The target was Longitudinals lacking protein-like, from Drosophila melanogaster.

Target sequence: MMSSDQQFFLKWNDFQTNMVTSFRHLRDEKSFTDVTLACEGQTCKAHKMVLSACSPYFKALLEENPSKHPIIILKDVSYIHLQAILEFMYAGEVNVSQEQLPAFLKTADRLKVKGLAETPSSIKREG

Starting minibinder: SNYLVRLFEEFKRESAGMSPDERMDLVHLMAFAALRAGDEELKEVAKRASGETKRAYEREKGSLSEEERRKYREASRRADKFLAQ

Here is the predicted structure of the unmutated complex.
Amino acid sequence: MMSSDQQFFLKWNDFQTNMVTSFRHLRDEKSFTDVTLACEGQTCKAHKMVLSACSPYFKALLEENPSKHPIIILKDVSYIHLQAILEFMYAGEVNVSQEQLPAFLKTADRLKVKGLAETPSSIKREG
Amino acid sequence: SNYLVRLFEEFKRESAGMSPDERMDLVHLMAFAALRAGDEELKEVAKRASGETKRAYEREKGSLSEEERRKYREASRRADKFLAQ
Repeated sequence: MMSSDQQFFLKWNDFQTNMVTSFRHLRDEKSFTDVTLACEGQTCKAHKMVLSACSPYFKALLEENPSKHPIIILKDVSYIHLQAILEFMYAGEVNVSQEQLPAFLKTADRLKVKGLAETPSSIKREG
Repeated sequence: SNYLVRLFEEFKRESAGMSPDERMDLVHLMAFAALRAGDEELKEVAKRASGETKRAYEREKGSLSEEERRKYREASRRADKFLAQ
């Protein structure tokens, strides 16, 4: 029986707003995006304001490099984990497989993602 | 010195020509950022921007369609939920 099918639902417990709706609205319209994140030869766009609010790591990088549309290259970060981290930042929740969870949390800790790095109670097992 | 406030002001400049509902969604993004950062100064800036956007809407609404006014009301409700926290 393979454990790779088990999913972990990570939720930001301090927020009780409809974060998924906000994420979809901002992402679908691509409004106000002002930073490109790159890893594993792939890119995605995001908002400096969200990254800085959710991650002291990104805040420090962006504040010290005041470019209008910077490109941040993330070494040793997998693209699947970056996408999951962005989903968590914007929607306040994300599903991660049991197989991927340790590496995902290590990456989130390295990027100092608020709500993940030092808050074990934000992790819930749901299907 | 507040980086997030400077980002917000830059967004406002780059969004000249935004519809009233889009301006309120920018306020919503700011209010979200304030809550994630735990930044009371940013929260106050977002509240002030909401007020400014509401006053501008009142001046403009006579020239807006009903659909445009409906979009604004929905965006304002979304932003107000964050600002009430």

Every structure and outcome below reflects a computational prediction of the interface, and none was measured in a lab.

The first mutant carried L35→Y in helix 2 of the starting binder, and predicted binding was greatly reduced. The leucine had rested against target F15, whereas with tyrosine the binder could not be placed reliably. The larger, more polar ring may have fitted poorly there, but so uncertain a structure could not show why. The starting design remained the template, meaning the best design so far, on which the next mutant was built and against which it was judged.

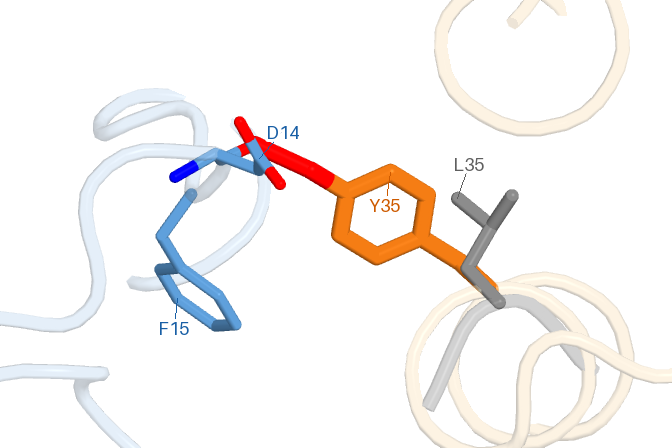
L35→Y near target D14 and F15, with the old side chain in gray, the new one in orange and target residues in blue. Here and below, any dashes link polar atoms that lie close in one sampled model; some don't hold up in repeat predictions, and the text doesn't count them.

With Y3→R, in helix 1, predicted affinity decreased sharply. Tyrosine had lain against target S52, L62 and E63, and the mutant had no dependable binding arrangement. Arginine can pair with a glutamate, but here it was probably a poor substitute for a broad aromatic face next to a leucine.

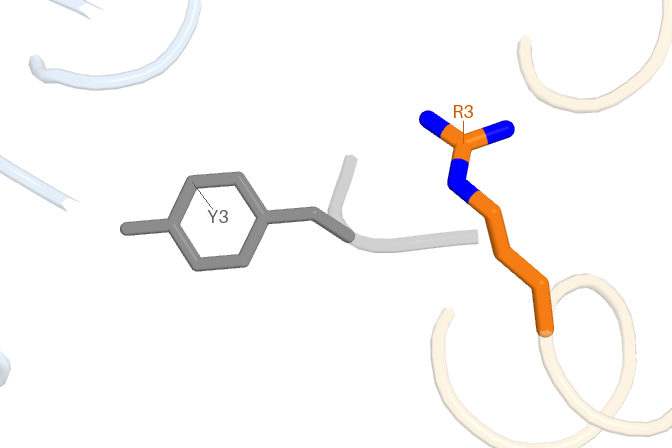
Y3→R, with the earlier binder superimposed on the new pose.

The swap F11→H, also in helix 1, was expected to help greatly. Phenylalanine had touched target D34 and M49; histidine sat against target F32 and D34 and formed a hydrogen bond to the aspartate. A ring with polar nitrogens plausibly suited that carboxylate better than a plain hydrocarbon ring. Elsewhere, binder H28 and R78 gained contact with target S22 and H25, respectively, while binder R36 lost a backbone hydrogen bond to target K114. This mutant became the template.

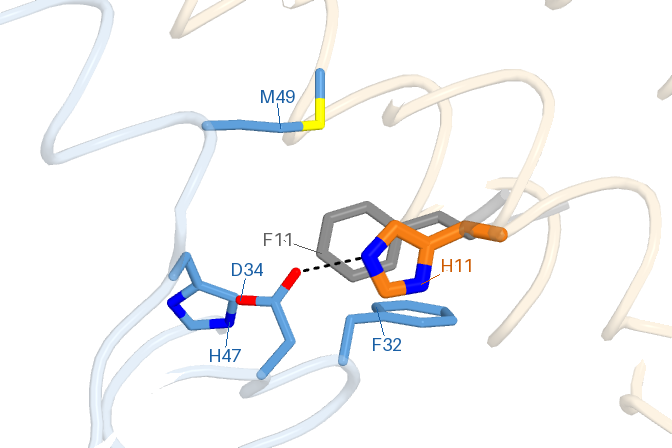
F11→H among target F32, D34, H47 and M49.

In helix 4, F82→H left predicted binding essentially unchanged. Histidine kept the phenylalanine's contact with target M19 and also reached N18. Other contacts shifted both ways: binder R36 and A37 formed hydrogen bonds with target K114, while binder L35 left target F15. Either ring seemed acceptable at this position, and the template kept F82.

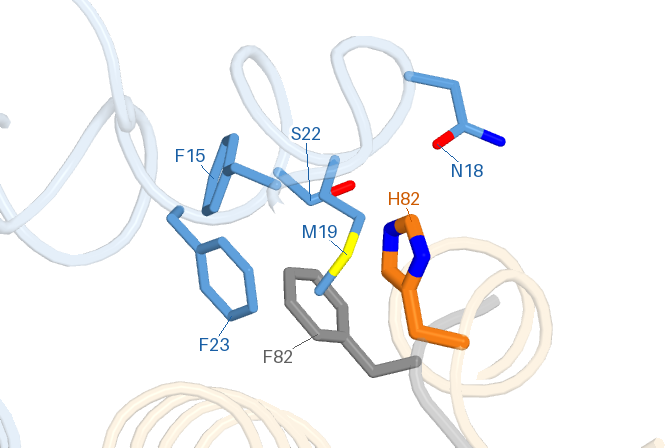
F82→H beside target F15, N18, M19, S22 and F23.

The combination H28→L + M30→A + R78→L, spanning helices 2 and 4, was predicted to stabilize the complex. Binder H28 had contacted target S22 and L26, and its replacement kept only L26, a nonpolar match. Shortening binder M30 left it just grazing target M49. Binder R78 had been hydrogen-bonded to target H25, whereas L78 merely brushed target S22. Binder S15 also came to rest on target F32.

The swapped residues mostly lost contacts, so contacts alone did not explain the gain. One possibility was that leucines cost less to remove from water than histidine and arginine. No single swap could be credited, and all three entered the template.

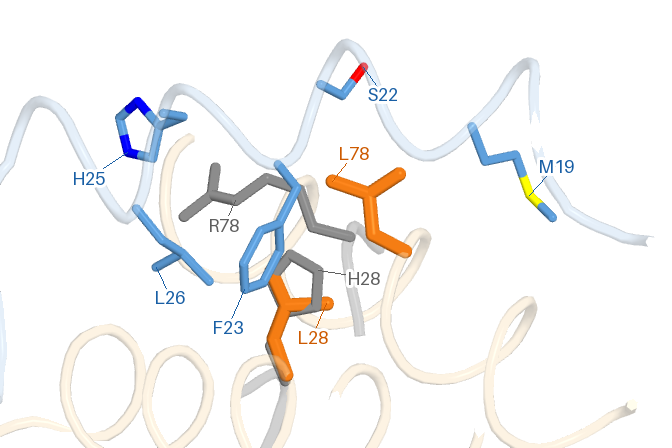
H28→L and R78→L with target M19, S22, F23, H25 and L26.

K81→L, in helix 4, made no appreciable difference to predicted affinity. Lysine had no consistent partner on the target, and leucine only skimmed target N18. A hydrophobic side chain apparently had little to bury at this edge, and the swap was not kept.

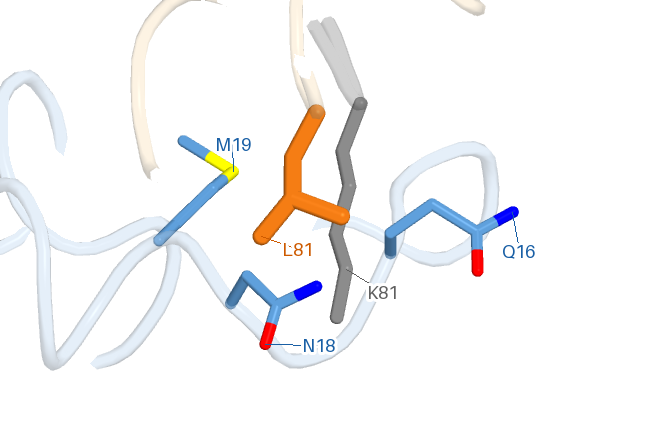
K81→L near target Q16, N18 and M19.

For S15→Y + L35→K + L78→W, spread over helices 1, 2 and 4, predicted binding was about the same as the template's. Tyrosine touched target F32, as serine had. Lysine reached target M19 from a position that by now had no regular contact, and tryptophan lay against target N18 and S22, where leucine had hardly reached S22. Binder H11 meanwhile fitted less closely against target D34.

Gains and losses may have cancelled, and the template stayed as it was. Since lysine was tolerated at position 35 in this setting, polarity alone seemed unlikely to explain the earlier tyrosine result.

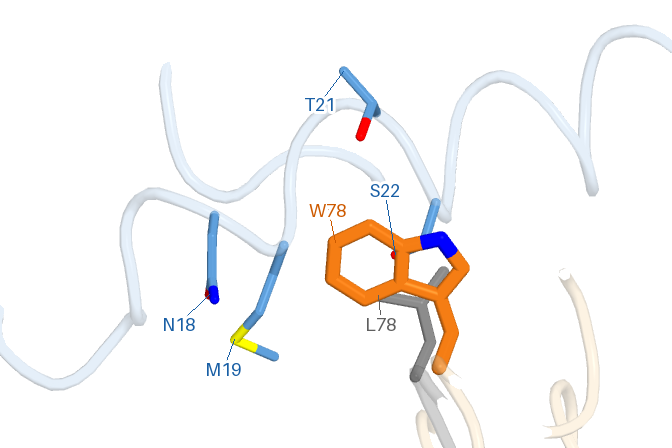
L78→W alongside target N18, M19, T21 and S22.

F82→H was then made on the current template and was expected neither to help nor to hurt. Where phenylalanine had touched target M19, histidine also met N18 and S22 and formed a hydrogen bond to the serine. Binder Y3, however, lost contact with target S52. An interface hydrogen bond often just replaces one to water, which may be why this one brought no net benefit. F82 stayed.

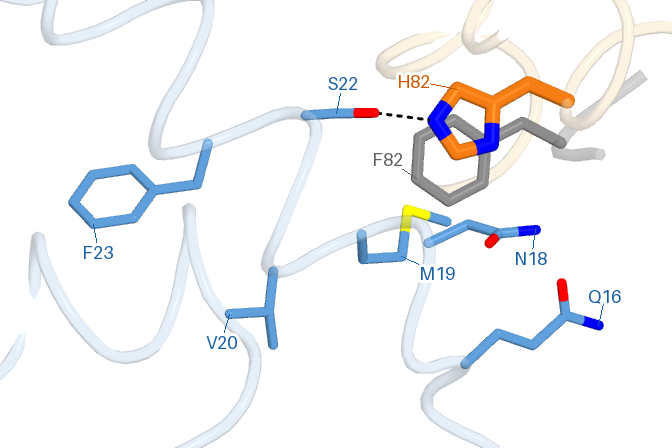
F82→H with nearby target residues, including N18, M19 and S22.

Predicted affinity held roughly level with L7→E in helix 1. Leucine had leaned on target K48 and M49. Glutamate kept the M49 contact and made a salt bridge with K48, but it also brought a negative charge close to target D34. Attraction and repulsion probably offset each other, a reminder to check all the neighbors of a new charge. The template retained leucine.

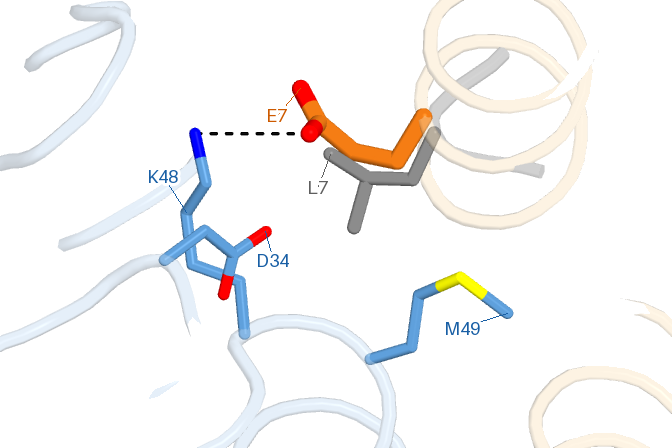
L7→E next to target D34, K48 and M49.

Further along helix 1, E14→W left predicted binding much as it was. The glutamate's salt bridge with target K68 gave way to tryptophan lying against the same lysine, and binder H11 loosened its fit against target D34. Lysine offers both a charged tip and a hydrocarbon stem, so one kind of interaction may have replaced the other. The swap was set aside.

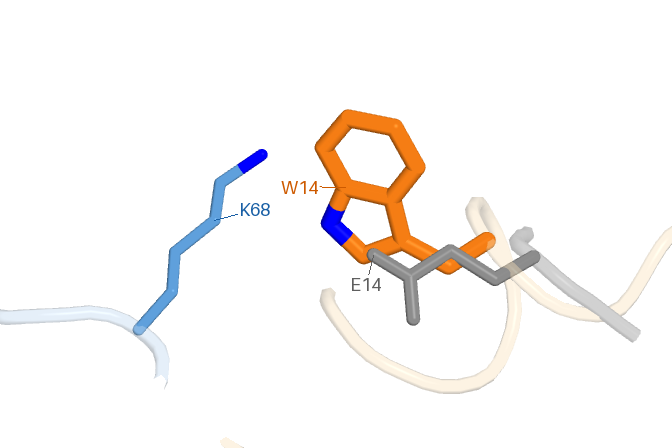
E14→W beside target K68.

A33→F, in helix 2, was predicted to destabilize the complex severely. Alanine had sat against target M49, and with phenylalanine no trustworthy placement of the binder emerged. The likely reason was that the helix approached the target so closely here that a methyl group fitted and a ring did not. The template kept A33.

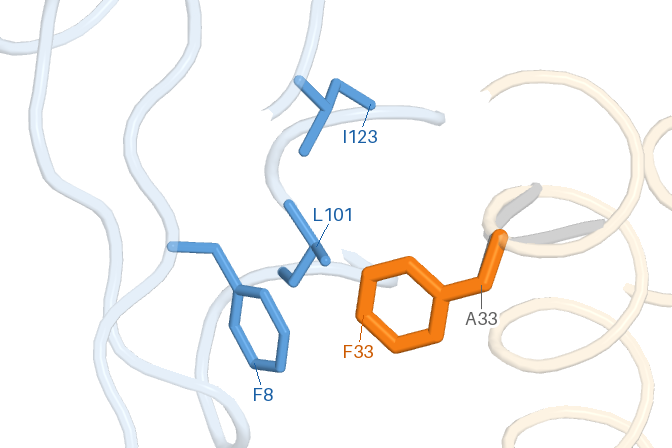
A33→F, with the earlier binder overlaid on the new pose and target F8, L101 and I123 drawn.

One helical turn away, A37→T had little effect on predicted affinity. Both residues contacted target A53. Among the shifts elsewhere, binder Y3 gained target K59 and binder L29 lost target M49. The site seemed to have room for a small branched side chain without rewarding it, and alanine was retained.

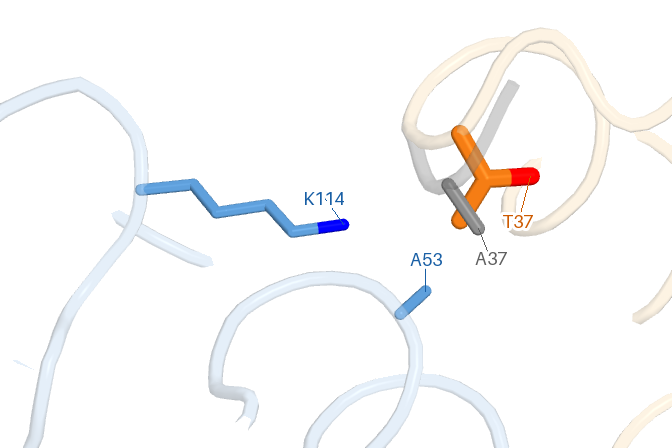
A37→T near target A53 and K114.

The helix 2 swap A33→Y was expected to hurt badly. The alanine's fit against target M49 was replaced by a complex too uncertain to interpret. Tyrosine and phenylalanine had fared alike, which pointed to their shared bulk as the problem, with or without a hydroxyl. The mutant was dropped.

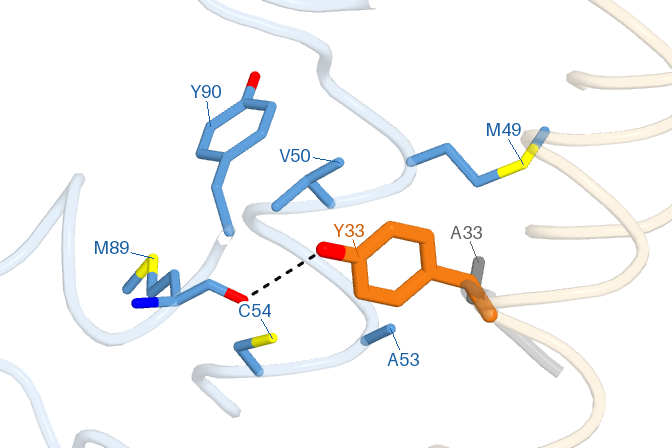
A33→Y with target M49, V50, A53, C54, M89 and Y90.

When Y3→R was made on the current template, predicted binding was reduced, though less steeply than on the starting design. Of the tyrosine's partners, target S52, L62 and E63, arginine kept only E63, and its positive charge lay near target K48. Lost packing and charge repulsion could both have contributed. New contacts from binder R36 to target M89 and the backbone of F88 evidently did not compensate, and Y3 stayed.

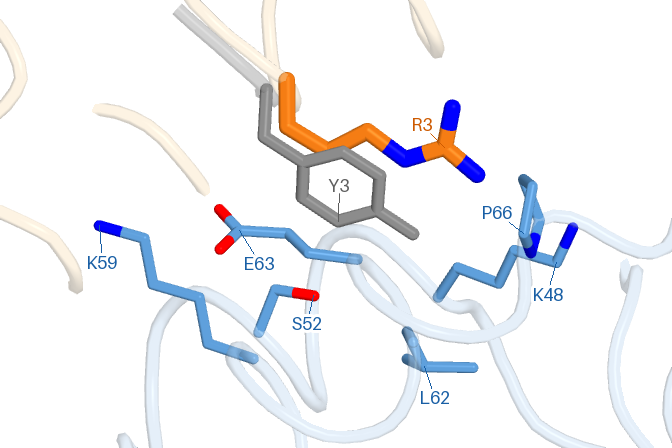
Y3→R amid target K48, S52, K59, L62, E63 and P66.

With L26→W in binder helix 2, predicted binding was effectively unchanged. Tryptophan rested on target F32 just as leucine had. Binder Y3 and L4 picked up contacts, while binder S15 left target F32 and binder H11 lost both its packing and its hydrogen bond with target D34. Either these changes balanced, or that hydrogen bond was not the whole value of H11. The swap was not carried forward.

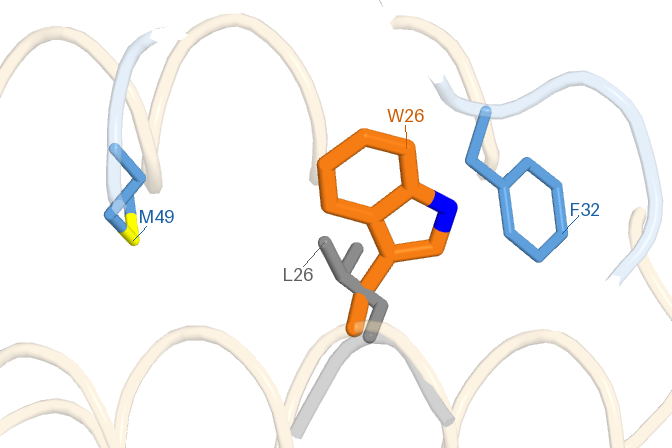
Binder L26→W beside target F32 and M49.

Predicted affinity increased slightly with E22→I, near the start of helix 2. Glutamate had scarcely reached target F32, whereas isoleucine settled against the ring, and binder M18 gave up its own contact with it. A branched hydrocarbon probably suited the aromatic surface better than a carboxylate, and the exchange with M18 may have kept the gain small. This mutant became the template.

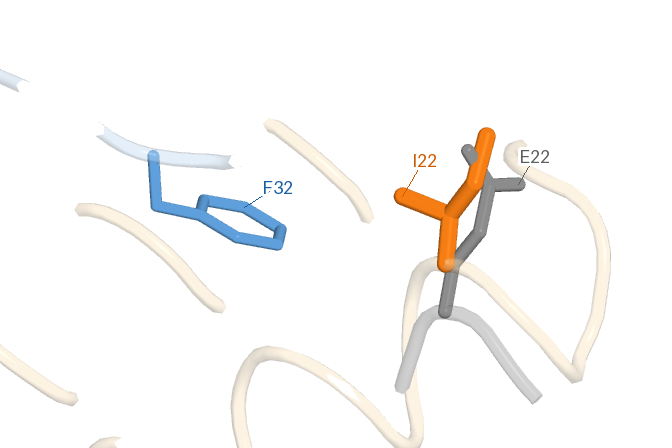
E22→I next to target F32.

L29→H, in the middle of helix 2, was predicted to destabilize the complex. Leucine had nestled among target L26, H47 and M49. Histidine kept L26 and H47, even forming a hydrogen bond to the latter, but lost M49. Binder R36 also lost its hydrogen bond to the backbone of target M89. In this largely nonpolar patch, the new polar bond apparently did not repay the loss of hydrophobic fit. The template kept L29.

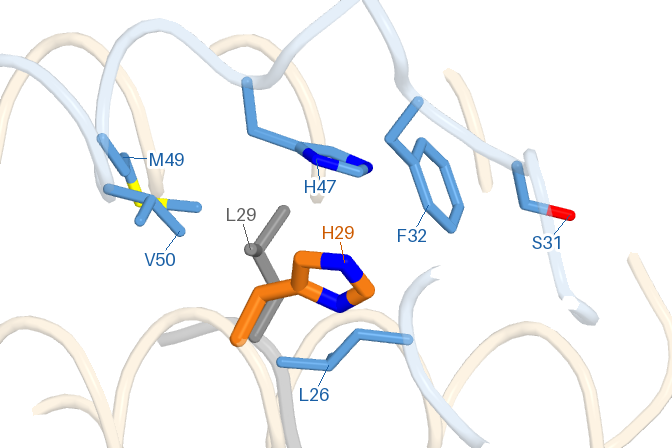
L29→H among target L26, S31, F32, H47, M49 and V50.

The best design overall therefore carried F11→H + E22→I + H28→L + M30→A + R78→L. Its interface was modelled with confidence, and its predicted binding was greatly improved over the start.

Final sequence: SNYLVRLFEEHKRESAGMSPDIRMDLVLLAAFAALRAGDEELKEVAKRASGETKRAYEREKGSLSEEERRKYREASRLADKFLAQ

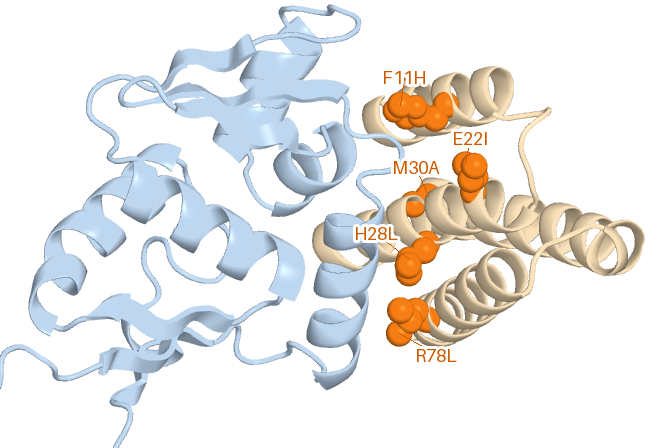
The whole final complex, with the target in pale blue, the binder in pale orange and the side chains that differ from the start as orange spheres.

On binder helix 1, the predictions favored tyrosine at position 3 against target S52, L62 and E63, and histidine at position 11, a polar ring beside target D34. On helix 2, they favored aliphatic side chains: isoleucine at 22, modestly, against target F32; leucine at 29 among target L26, H47 and M49; and a small alanine at 33 against target M49. Leucines at 28 and 78, lying along target T21 to L26, were favored as a set with alanine at 30.

Other parts of the modelled interface were never varied. Binder F32 and R36 met the surface around target M19, V50 and C54, while binder R6, E10 and K71 formed salt bridges with target E63, K68 and E29, respectively. Binder positions 7, 14, 26, 37, 81 and 82 accepted the swaps tried without a predicted gain.

The predictions argued against aromatic bulk at binder position 33, arginine at 3, histidine at 29 and, at least on the starting design, tyrosine at 35. They favored keeping a close nonpolar fit and placing a polar partner by target D34, whereas an added hydrogen bond or salt bridge was not enough on its own.